Target: Ribonuclease P protein component, from Planctomycetales: MRYGIGNHQRLRKPAEFRRVYDGRVRAGDDRLLVFGLPNDSSVTRFGLSVSRKHGNSVTRSQIKRRLREGFRLTQHELPVGWDLILIPRQGVIANTAEYAKSIRKLAAKLPRKI
Starting nanobody, numbered sequentially from its first residue: QVQLVESGGGSVQAGGSLRLSCAASGNVSSLRLMGWFRQGPGKEREGVASIPTRTGETYYTDSVKGRFTISQDNAKNTIYLQMNSLKPEDTAMYFCAGLGLIDSSSGYRKPEHYWGRGTQVTVSS

Predicted complex (target, then binder):
């Protein structure tokens, strides 16, 4: 049984982010906005969009860590074979469990948001 | 470019069943997700069910779980919606929708959305 997140599960290239955004498939709540697009594999991947509007470098690192851990905790419950972009709401402080709840809920909506 | 054509709509009494079909033609290999949406009188359009073409994993809105089944026949490039135990609140125009990735001259694969014209489903009490 595999635990954790490998590099193959991350979106990194600008073109990958652009394609997901251009698909306009999205869902959001008070903590998080999630975009998603089906990919050509059976592996769900994620990218993070955390900018300077979310805070200083320490704050941004904390948010990124909580989002990565939230994804890790929920990854087996998410739609299979999707590229996701996780975008925290500005001005909202959420812990890992709260982000995990949002990721699970919002990702489940994406297949019906086309 | 993809064309989507729905069929199978009609009128049925509550408790009855209908099967909708959506045939895809054109650049069907570009499709990654297909699904059904509906819009009832005075209501906003909502997603009902969907199926990614490569994984076949099905997704449903809560109000139809256990009653509706989406499926696909890849040989015919067709998806179906089997609607059982129909209720008057299921009355709506049902639309087939698709999401594809289209190669461009620049090498960028662009997401494209496709919609059918819809097929009416009317459930009388």
């Amino acid at each position: 049984m595999r635990y954790g997140i490998g590099n193959h599960q991350r979106l990194r290239k600008p073109a990958e982010f652009r394609r997901v955004y251009d698909g306009r498939v999205r869902a959001g709540d008070d903590r998080l906005l999630v975009f998603g697009l089906p990919n050509d594999s059976s592996v769900t991947r994620f990218g993070l969009s955390v900018s300077r509007k979310h805070g200083n470098s320490v704050t941004r690192s904390q948010i990124k860590r909580r989002l990565r851990e939230g994804f890790r905790l929920t990854q087996h419950e998410l739609p299979v074979g999707w590229d996701l972009i996780l975008i925290p709401r500005q001005g909202v402080i959420a812990n890992t469990a709260e982000y995990a709840k949002s990721i699970r809920k919002l990702a489940a909506k994406l297949p019906r948001k086309i | 470019q993809v064309q989507l054509v729905e069929s199978g709509g009609g009128s049925v009494q509550a408790g009855g069943s209908l099967r909708l079909s959506c045939a895809a033609s054109g650049n069907v290999s570009s499709l990654r997700l297909m699904g059904w949406f509906r819009q009832g009188p005075g209501k906003e359009r909502e997603g009902v069910a969907s199926i990614p073409t490569r994984t076949g994993e099905t997704y449903y809105t809560d109000s139809v779980k256990g009653r509706f089944t989406i499926s696909q026949d890849n040989a015919k490039n067709t998806i179906y919606l089997q609607m059982n135990s129909l209720k008057p609140e299921d009355t709506a125009m049902y639309f087939c929708a698709g999401l594809g990735l289209i190669d461009s001259s620049s090498g960028y694969r662009k997401p494209e959305h496709y919609w059918g014209r819809g097929t009416q489903v009317t459930v009388s009490s």
Every structure and outcome below was computed, with binding predicted from a model's interface score and nothing measured at the bench.

## Round 1: R54N + Y59W + Y108S + P111Y

The starting design was the first reference. In its CDR2, R54 formed a salt bridge with target D40, and Y59 packed against target P79 and P111. In CDR3, Y108 lay against target R18 and R19 and hydrogen-bonded to D22, while binder P111 packed among R19, D22, G23 and L37.

The four replacements together brought a large predicted loss, and the reference stayed. The model could not place the variant with confidence, so its new contacts cannot be read. One plausible contributor is R54N, since asparagine carries no charge to pair with D40.

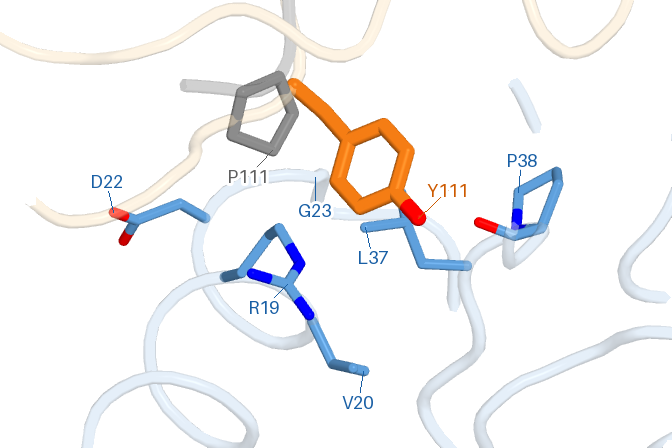
P111Y in CDR3, laid onto the earlier design's pose, with the old side chain gray, the new one orange and target residues R19, V20, D22, G23, L37 and P38 blue. Dashes in these pictures mark polar contacts in a single prediction; the text goes by what most predictions agree on, which may be fewer bonds.

## Round 2: T55S + Y59M + G98F + Y108E

T55 in CDR2 made only slight contact with target V80, and G98 in CDR3 was similarly marginal against I114. Y59 and Y108 held the contacts described in Round 1.

This variant underperformed the reference in silico by a wide margin and was dropped. M59 still packed on P79 and P111, and S55 and F98 touched the target as lightly as their predecessors had. The visible change was at 108, where glutamate formed a salt bridge with R18 but lost the contacts with R19 and D22. Glutamate's negative charge near the like-charged D22 may have been unfavorable.

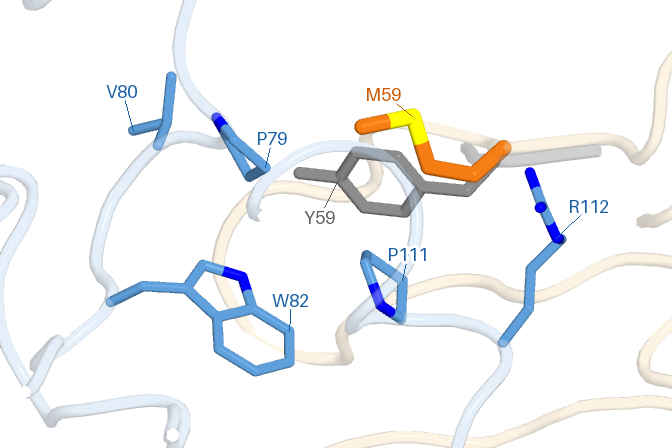
Y59M in CDR2, with target residues P79, V80, W82, P111 and R112.

## Round 3: Y59A + L101F + I102V

Y59 packed on target P79 and P111. In CDR3, L101 packed on R19 and L37, while its neighbor I102 had no steady contact with the target.

Here came a clear predicted gain, and all three replacements were carried forward into a new reference. A59 touched P111 and R112 only lightly, F101 packed on L37 and P38, and V102 remained without steady contact. Elsewhere, S50 now packed on P111 and the backbone of Y60 hydrogen-bonded to R112, but R54 lost its salt bridge with D40. The smaller A59 may have allowed the neighboring CDR2 residues to settle closer, though the contacts do not settle which replacement helped.

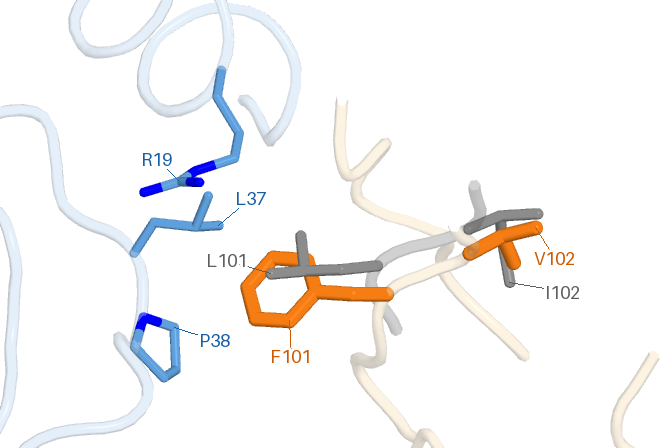
L101F and I102V in CDR3, with target residues R19, L37 and P38.

## Round 4: L99F + R109Y

Both positions are in CDR3. L99 packed on target L37, P38 and I114, an apolar group. R109 formed a salt bridge with D40, although it also sat near the like-charged R19.

The pair produced a large predicted loss, so the reference did not change. No reliable pose emerged to show what F99 or Y109 would touch. Tyrosine is neutral, so losing the charge pair with D40 is a reasonable suspect, but L99F was not tested separately.

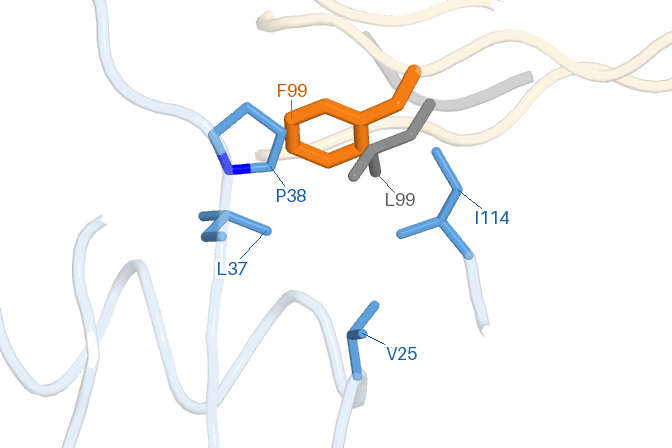
L99F in CDR3, with target residues V25, L37, P38 and I114.

## Round 5: R32H + G98K + Y108N + P111G

R32 in CDR1 packed on target P38 and formed a salt bridge with D40. G98 grazed I114, Y108 packed on R19 and hydrogen-bonded to D22, and binder P111 kept its contacts with R19, D22, G23 and L37.

Far below the reference in predicted binding, this combination was set aside. Its pose was too uncertain to interpret. Glycine has no side chain beyond a hydrogen, so P111G probably gave up packing surface, but four simultaneous replacements leave the blame shared.

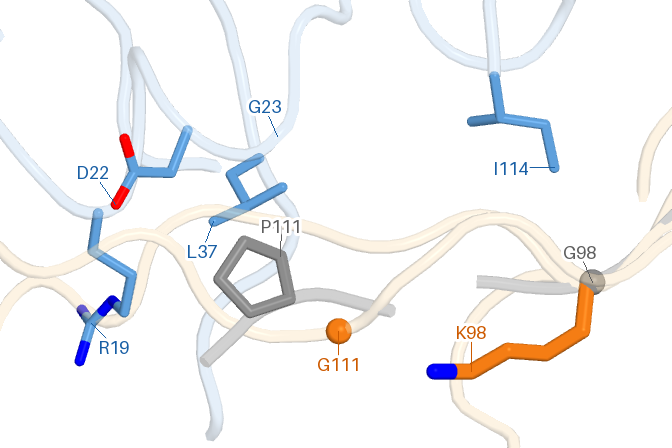
P111G and G98K in CDR3, laid onto the earlier design's pose, with target residues R19, D22, G23, L37 and I114.

## Round 6: S50Y + R54L + F101Y + H113E

In CDR2, S50 packed on target P111, and the side chain of R54 now hydrogen-bonded to the backbone of S41. In CDR3, F101 packed on L37 and P38, while H113 packed on I114 and its side chain hydrogen-bonded to the backbone of G23.

The prediction fell steeply, leaving the reference in place. The model gave no dependable view of the altered interface. Leucine's side chain cannot hydrogen-bond, so R54L may have cost the contact with S41; the other three replacements could have mattered as much.

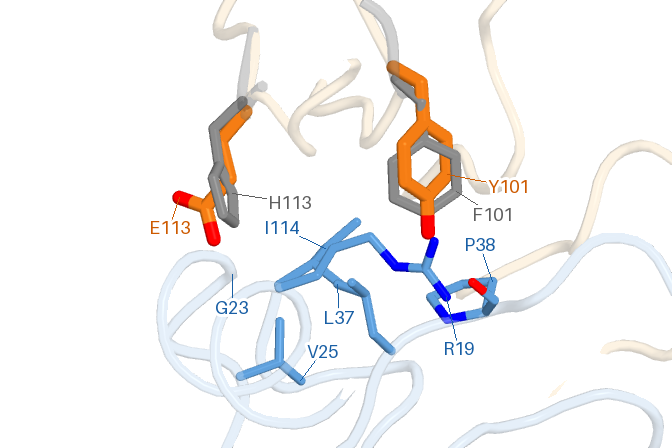
F101Y and H113E in CDR3, laid onto the earlier design's pose, with target residues R19, G23, V25, L37, P38 and I114.

## Round 7: S50D + A97Q + G98F + Y108N

S50 packed on target P111. The small CDR3 residues A97 and G98 each made slight contact with I114, and Y108 packed on R19 and hydrogen-bonded to D22.

Again the variant underperformed by a large predicted margin, and it was not kept. With no trustworthy pose, individual effects remain hidden. Asparagine is polar but lacks tyrosine's aromatic ring, so weaker packing against R19 is one possible cause.

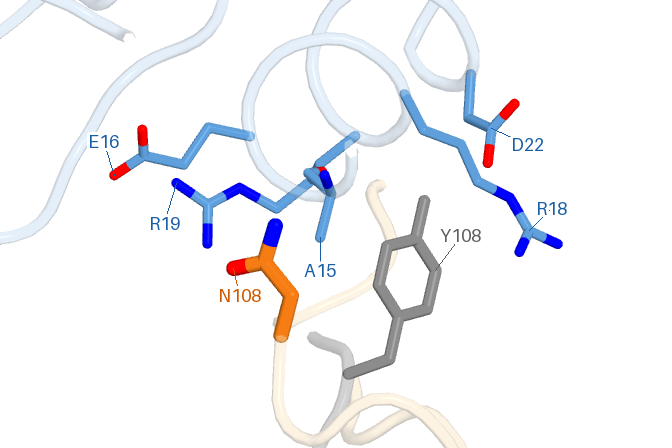
Y108N in CDR3, laid onto the earlier design's pose, with target residues A15, E16, R18, R19 and D22.

## Round 8: L33V + P52M

L33 in CDR1 packed on four target residues: P38, W82, P111 and I114. P52 in CDR2 had no steady contact with the target.

This pair outperformed the reference in silico, a clear gain, and both replacements were carried forward. V33 kept P38, W82 and I114 but not P111, while M52 newly packed on P38 and W82. The salt bridge between R54 and D40 returned; L99 lost L37, and F101 lost P38. The likeliest reason is M52, whose long apolar side chain added contact where proline had none.

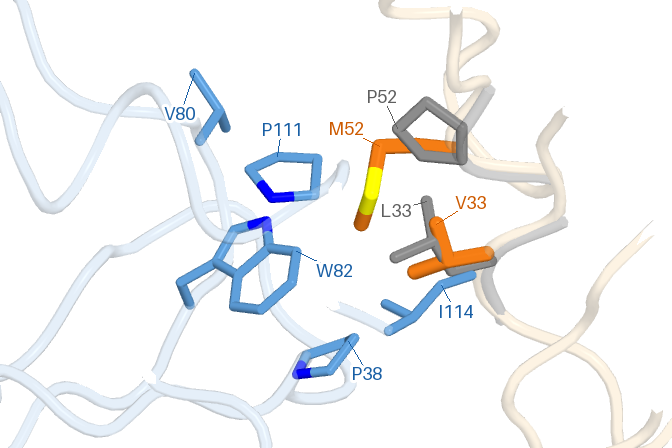
L33V in CDR1 and P52M in CDR2, with target residues P38, V80, W82, P111 and I114.

## Round 9: R32N + V33T

These neighbors are in CDR1. R32 packed on target P38 and paired with D40 through a salt bridge; V33 packed on P38, W82 and I114.

A large predicted loss followed, and the reference held. N32 kept only P38, and T33 only I114. M52 also lost W82, E57 lost its side-chain hydrogen bond to the backbone of V80, and framework F37 lost R112. New contacts from S50 and A59 to P111, and from F101 to P38, did not make up the difference. Threonine is close to valine in size but more polar, which may suit this apolar patch less well.

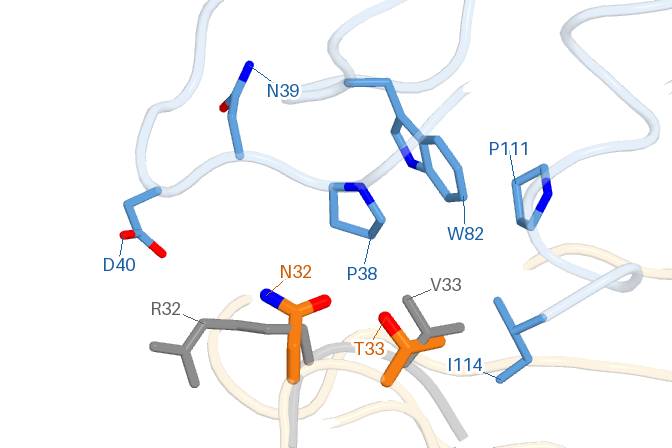
V33T and R32N in CDR1, with target residues P38, N39, D40, W82, P111 and I114.

## Round 10: M34W + F101W + Y108T

M34 in CDR1 made slight contact with target I114. In CDR3, F101 packed on L37, and Y108 packed on R19 and hydrogen-bonded to D22.

The trio scored a plain predicted loss, smaller than the one before, and was not adopted. W34 still touched I114 only lightly, W101 made marginal contact with P38 and D40, and T108 had no steady contact. V33 also lost W82, although S50 and A59 gained contacts with P111. Threonine is much smaller than tyrosine and has no ring, which may explain the empty contact at 108.

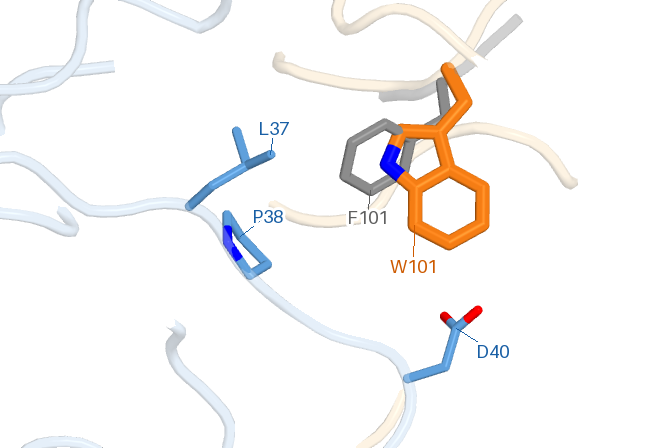
F101W in CDR3, with target residues L37, P38 and D40.

## Round 11: G98N + L99G + Y108N

All three positions are in CDR3. G98 brushed target I114, L99 packed on P38 and I114, and Y108 packed on R19 and hydrogen-bonded to D22.

In silico, the combination fell far short of the reference, which was retained. The model was not confident where the variant sat. L99G removes an apolar side chain from an apolar contact, a likely but unisolated contributor.

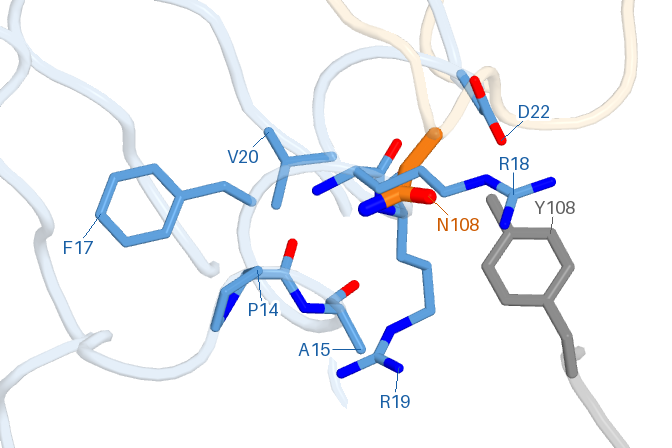
Y108N in CDR3, laid onto the earlier design's pose, with target residues P14, A15, F17, R18, R19, V20 and D22.

## Round 12: V28T + V33I + F101V + S104T

V33 packed on target P38, W82 and I114, and F101 packed on L37. V28 in CDR1 and S104 in CDR3 had no steady contact with the target.

The result was a clear predicted gain, and all four replacements entered the new reference. I33 packed on P38, W82, P111 and I114, while V101 made only light contact with R19 and L37. T28 and T104 still lacked steady contact. S50's side chain hydrogen-bonded to the backbone of P111, A59 packed on P111, and E57 packed on V80. These gains came despite the loss of both arginine salt bridges, from R32 and R54, to D40, and of L99's contact with P38. Isoleucine is larger than valine and equally apolar, so V33I probably helped through fuller packing.

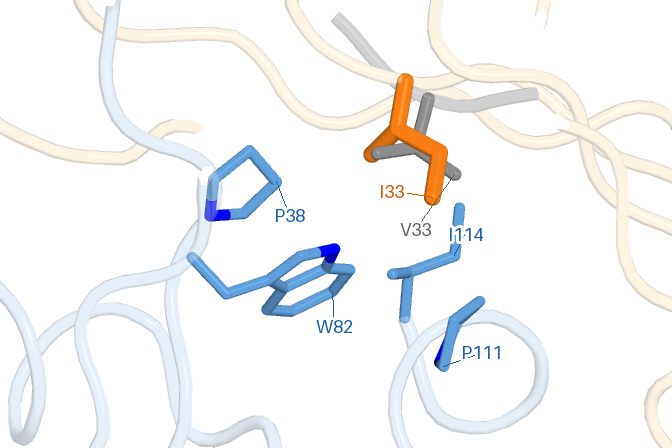
V33I in CDR1, with target residues P38, W82, P111 and I114.

## Round 13: I33L + V101L

I33 packed on target P38, W82, P111 and I114; V101 touched R19 and L37 lightly.

The two leucines underperformed the reference by a plain predicted margin and were rejected. L33 lost P38, while L101 packed more firmly on L37. R32 and R54 regained salt bridges with D40, and L99 regained P38, but S50 lost its hydrogen bond to P111, and Y108 lost both its packing on R18 and its hydrogen bond to the backbone of R19. Leucine and isoleucine are equally apolar and alike in size, so side-chain shape may matter at 33.

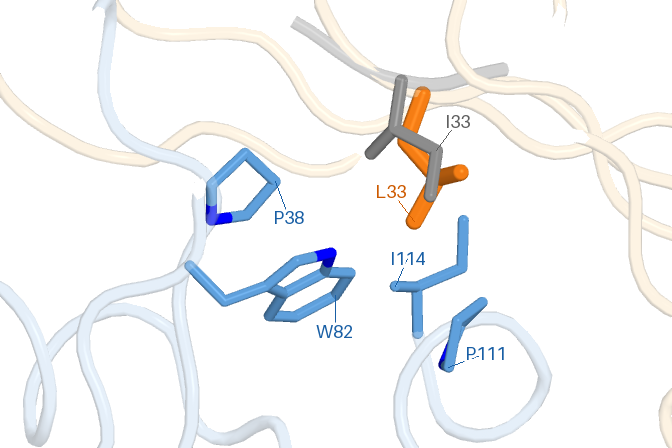
I33L in CDR1, with target residues P38, W82, P111 and I114.

## Round 14: M52L + A59L

In CDR2, M52 packed on target P38 and W82, and A59 packed on P111.

A plain predicted loss left the reference unchanged. L52 kept W82 but not P38, and L59 still packed on P111. R32 regained its salt bridge with D40, and R54 packed on that residue. Leucine is shorter than methionine, which may account for the missing contact with P38.

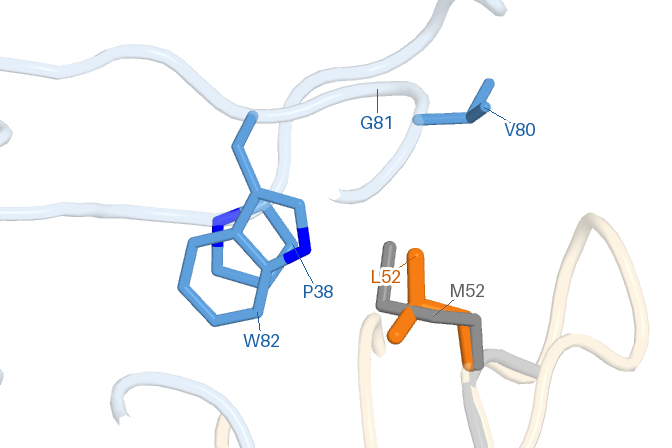
M52L in CDR2, with target residues P38, V80, G81 and W82.

## Round 15: S50Y + L99T + Y108M + P111L

S50 packed on target P111 and hydrogen-bonded to its backbone. L99 packed on L37 and I114. Y108 packed on R18 and R19, with hydrogen bonds to D22 and the backbone of R19, and binder P111 packed on R19, D22, G23 and L37.

Predicted binding dropped heavily, and none of the four was kept. Without a confident pose, the new contacts are unknown. Methionine lacks tyrosine's hydroxyl, so Y108M may have sacrificed polar contacts, though three other contact positions changed too.

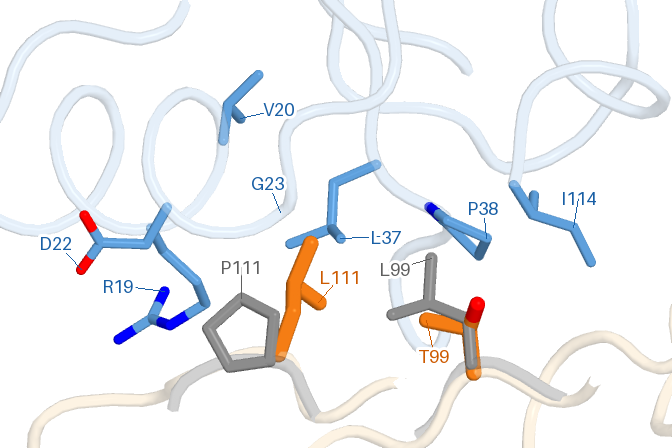
P111L and L99T in CDR3, laid onto the earlier design's pose, with target residues R19, V20, D22, G23, L37, P38 and I114.

## Round 16: G35S + S50A + L99F

G35 in CDR1 touched target I114 lightly. S50 packed on P111 and hydrogen-bonded to its backbone, and L99 packed on L37 and I114.

The computed outcome was a large loss, so the reference survived. Yet A50 packed on P111 and R112, F99 reached L37, P38 and I114, and both R32 and R54 formed salt bridges with D40. Against that, S50's hydrogen bond disappeared, as did Y108's to the backbone of R19; M52 exchanged P38 for P111, and A59 lost P111. Alanine cannot replace serine's side-chain hydrogen bond, but the contacts do not fully explain so large a fall.

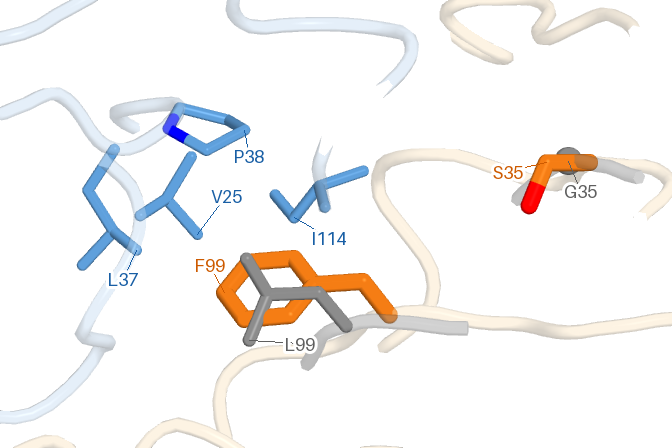
L99F in CDR3 and G35S in CDR1, with target residues V25, L37, P38 and I114.

## Round 17: R32Q + G35Q + M52L + L99P

R32 packed on target P38 and D40 and hydrogen-bonded to the backbone of P38. G35 grazed I114, M52 packed on P38 and W82, and L99 packed on L37 and I114.

These replacements underperformed badly in silico and went no further. The predicted pose was too uncertain for a contact-by-contact account. Glutamine is neutral, so R32Q may have weakened the attraction to D40, but no single replacement can be singled out.

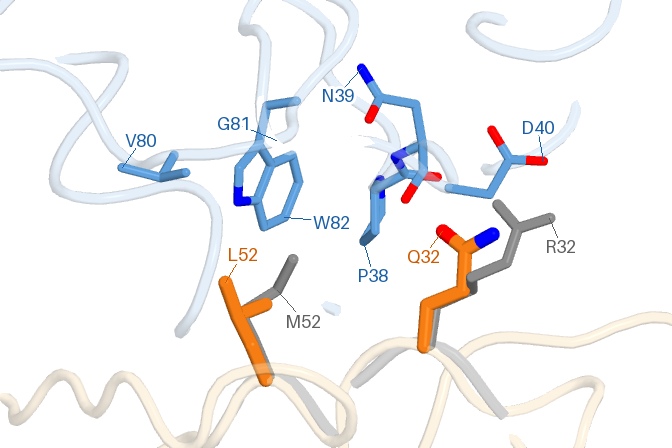
M52L in CDR2 and R32Q in CDR1, laid onto the earlier design's pose, with target residues P38, N39, D40, V80, G81 and W82.

## Round 18: R54Y + L99I + Y108F

R54 touched target D40 lightly, L99 packed on L37 and I114, and Y108 packed on R18 and R19 while hydrogen-bonding to D22 and the backbone of R19.

Another large predicted loss kept the reference as it was. Y54 packed on D40 and S41, but I99 retained only I114, F108 had no steady contact, and framework T61 lost R112. Phenylalanine keeps the ring but lacks the hydroxyl, suggesting that tyrosine's polar contacts help hold position 108 in place.

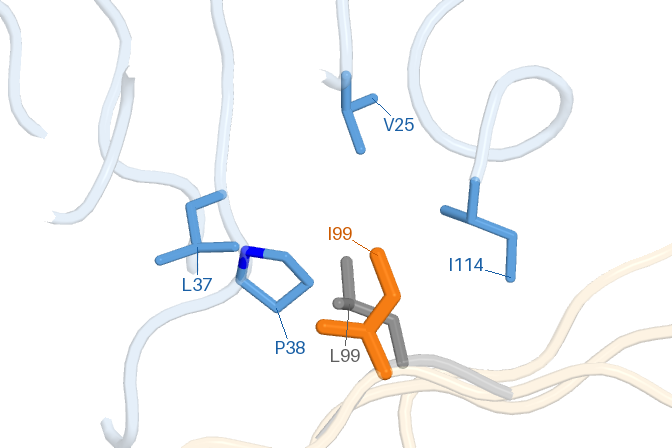
L99I in CDR3, with target residues V25, L37, P38 and I114.

## The final design

The best design overall was the reference set in Round 12, predicted to bind far better than the start: QVQLVESGGGSVQAGGSLRLSCAASGNTSSLRIMGWFRQGPGKEREGVASIMTRTGETAYTDSVKGRFTISQDNAKNTIYLQMNSLKPEDTAMYFCAGLGVVDTSSGYRKPEHYWGRGTQVTVSS

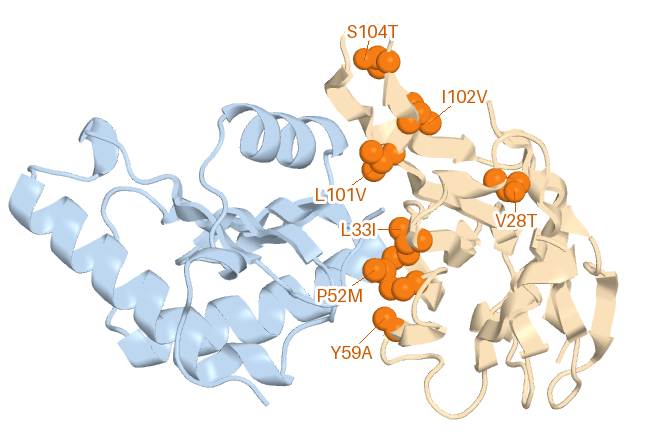
The whole final complex, with the target pale blue, the binder pale orange and the side chains that differ from the start shown as orange spheres.

## What this target wants from a binder

The predictions favor an apolar center facing target P38, W82, P111 and I114. Binder position 33 favors isoleucine: valine served in an earlier reference, while threonine and a return to leucine came with losses. Methionine suits position 52, and both variants with leucine there lost ground. L99 should probably stay, since phenylalanine, glycine, threonine, proline and isoleucine all appeared in heavily losing combinations.

Around that center, polar contacts need specific partners. Y108 offers both a ring and a hydroxyl to the R18, R19 and D22 region, and no variant replacing it was predicted to improve. S50 is best kept small and able to hydrogen-bond to the P111 backbone. R32 and R109 suit the area around D40, but more salt bridges there did not guarantee a better prediction. Binder P111 also merits keeping: tyrosine, glycine and leucine all came with large losses.

Alanine at 59 and valine at 101 belong to the best design even though 101 touches the target lightly, so larger side chains are not automatically better. Avoid polar replacements in the apolar center, loss of the tyrosine at 108, and several changes to contact residues at once. Most of these lessons come from combined replacements, so they are guides to test one position at a time, not settled rules.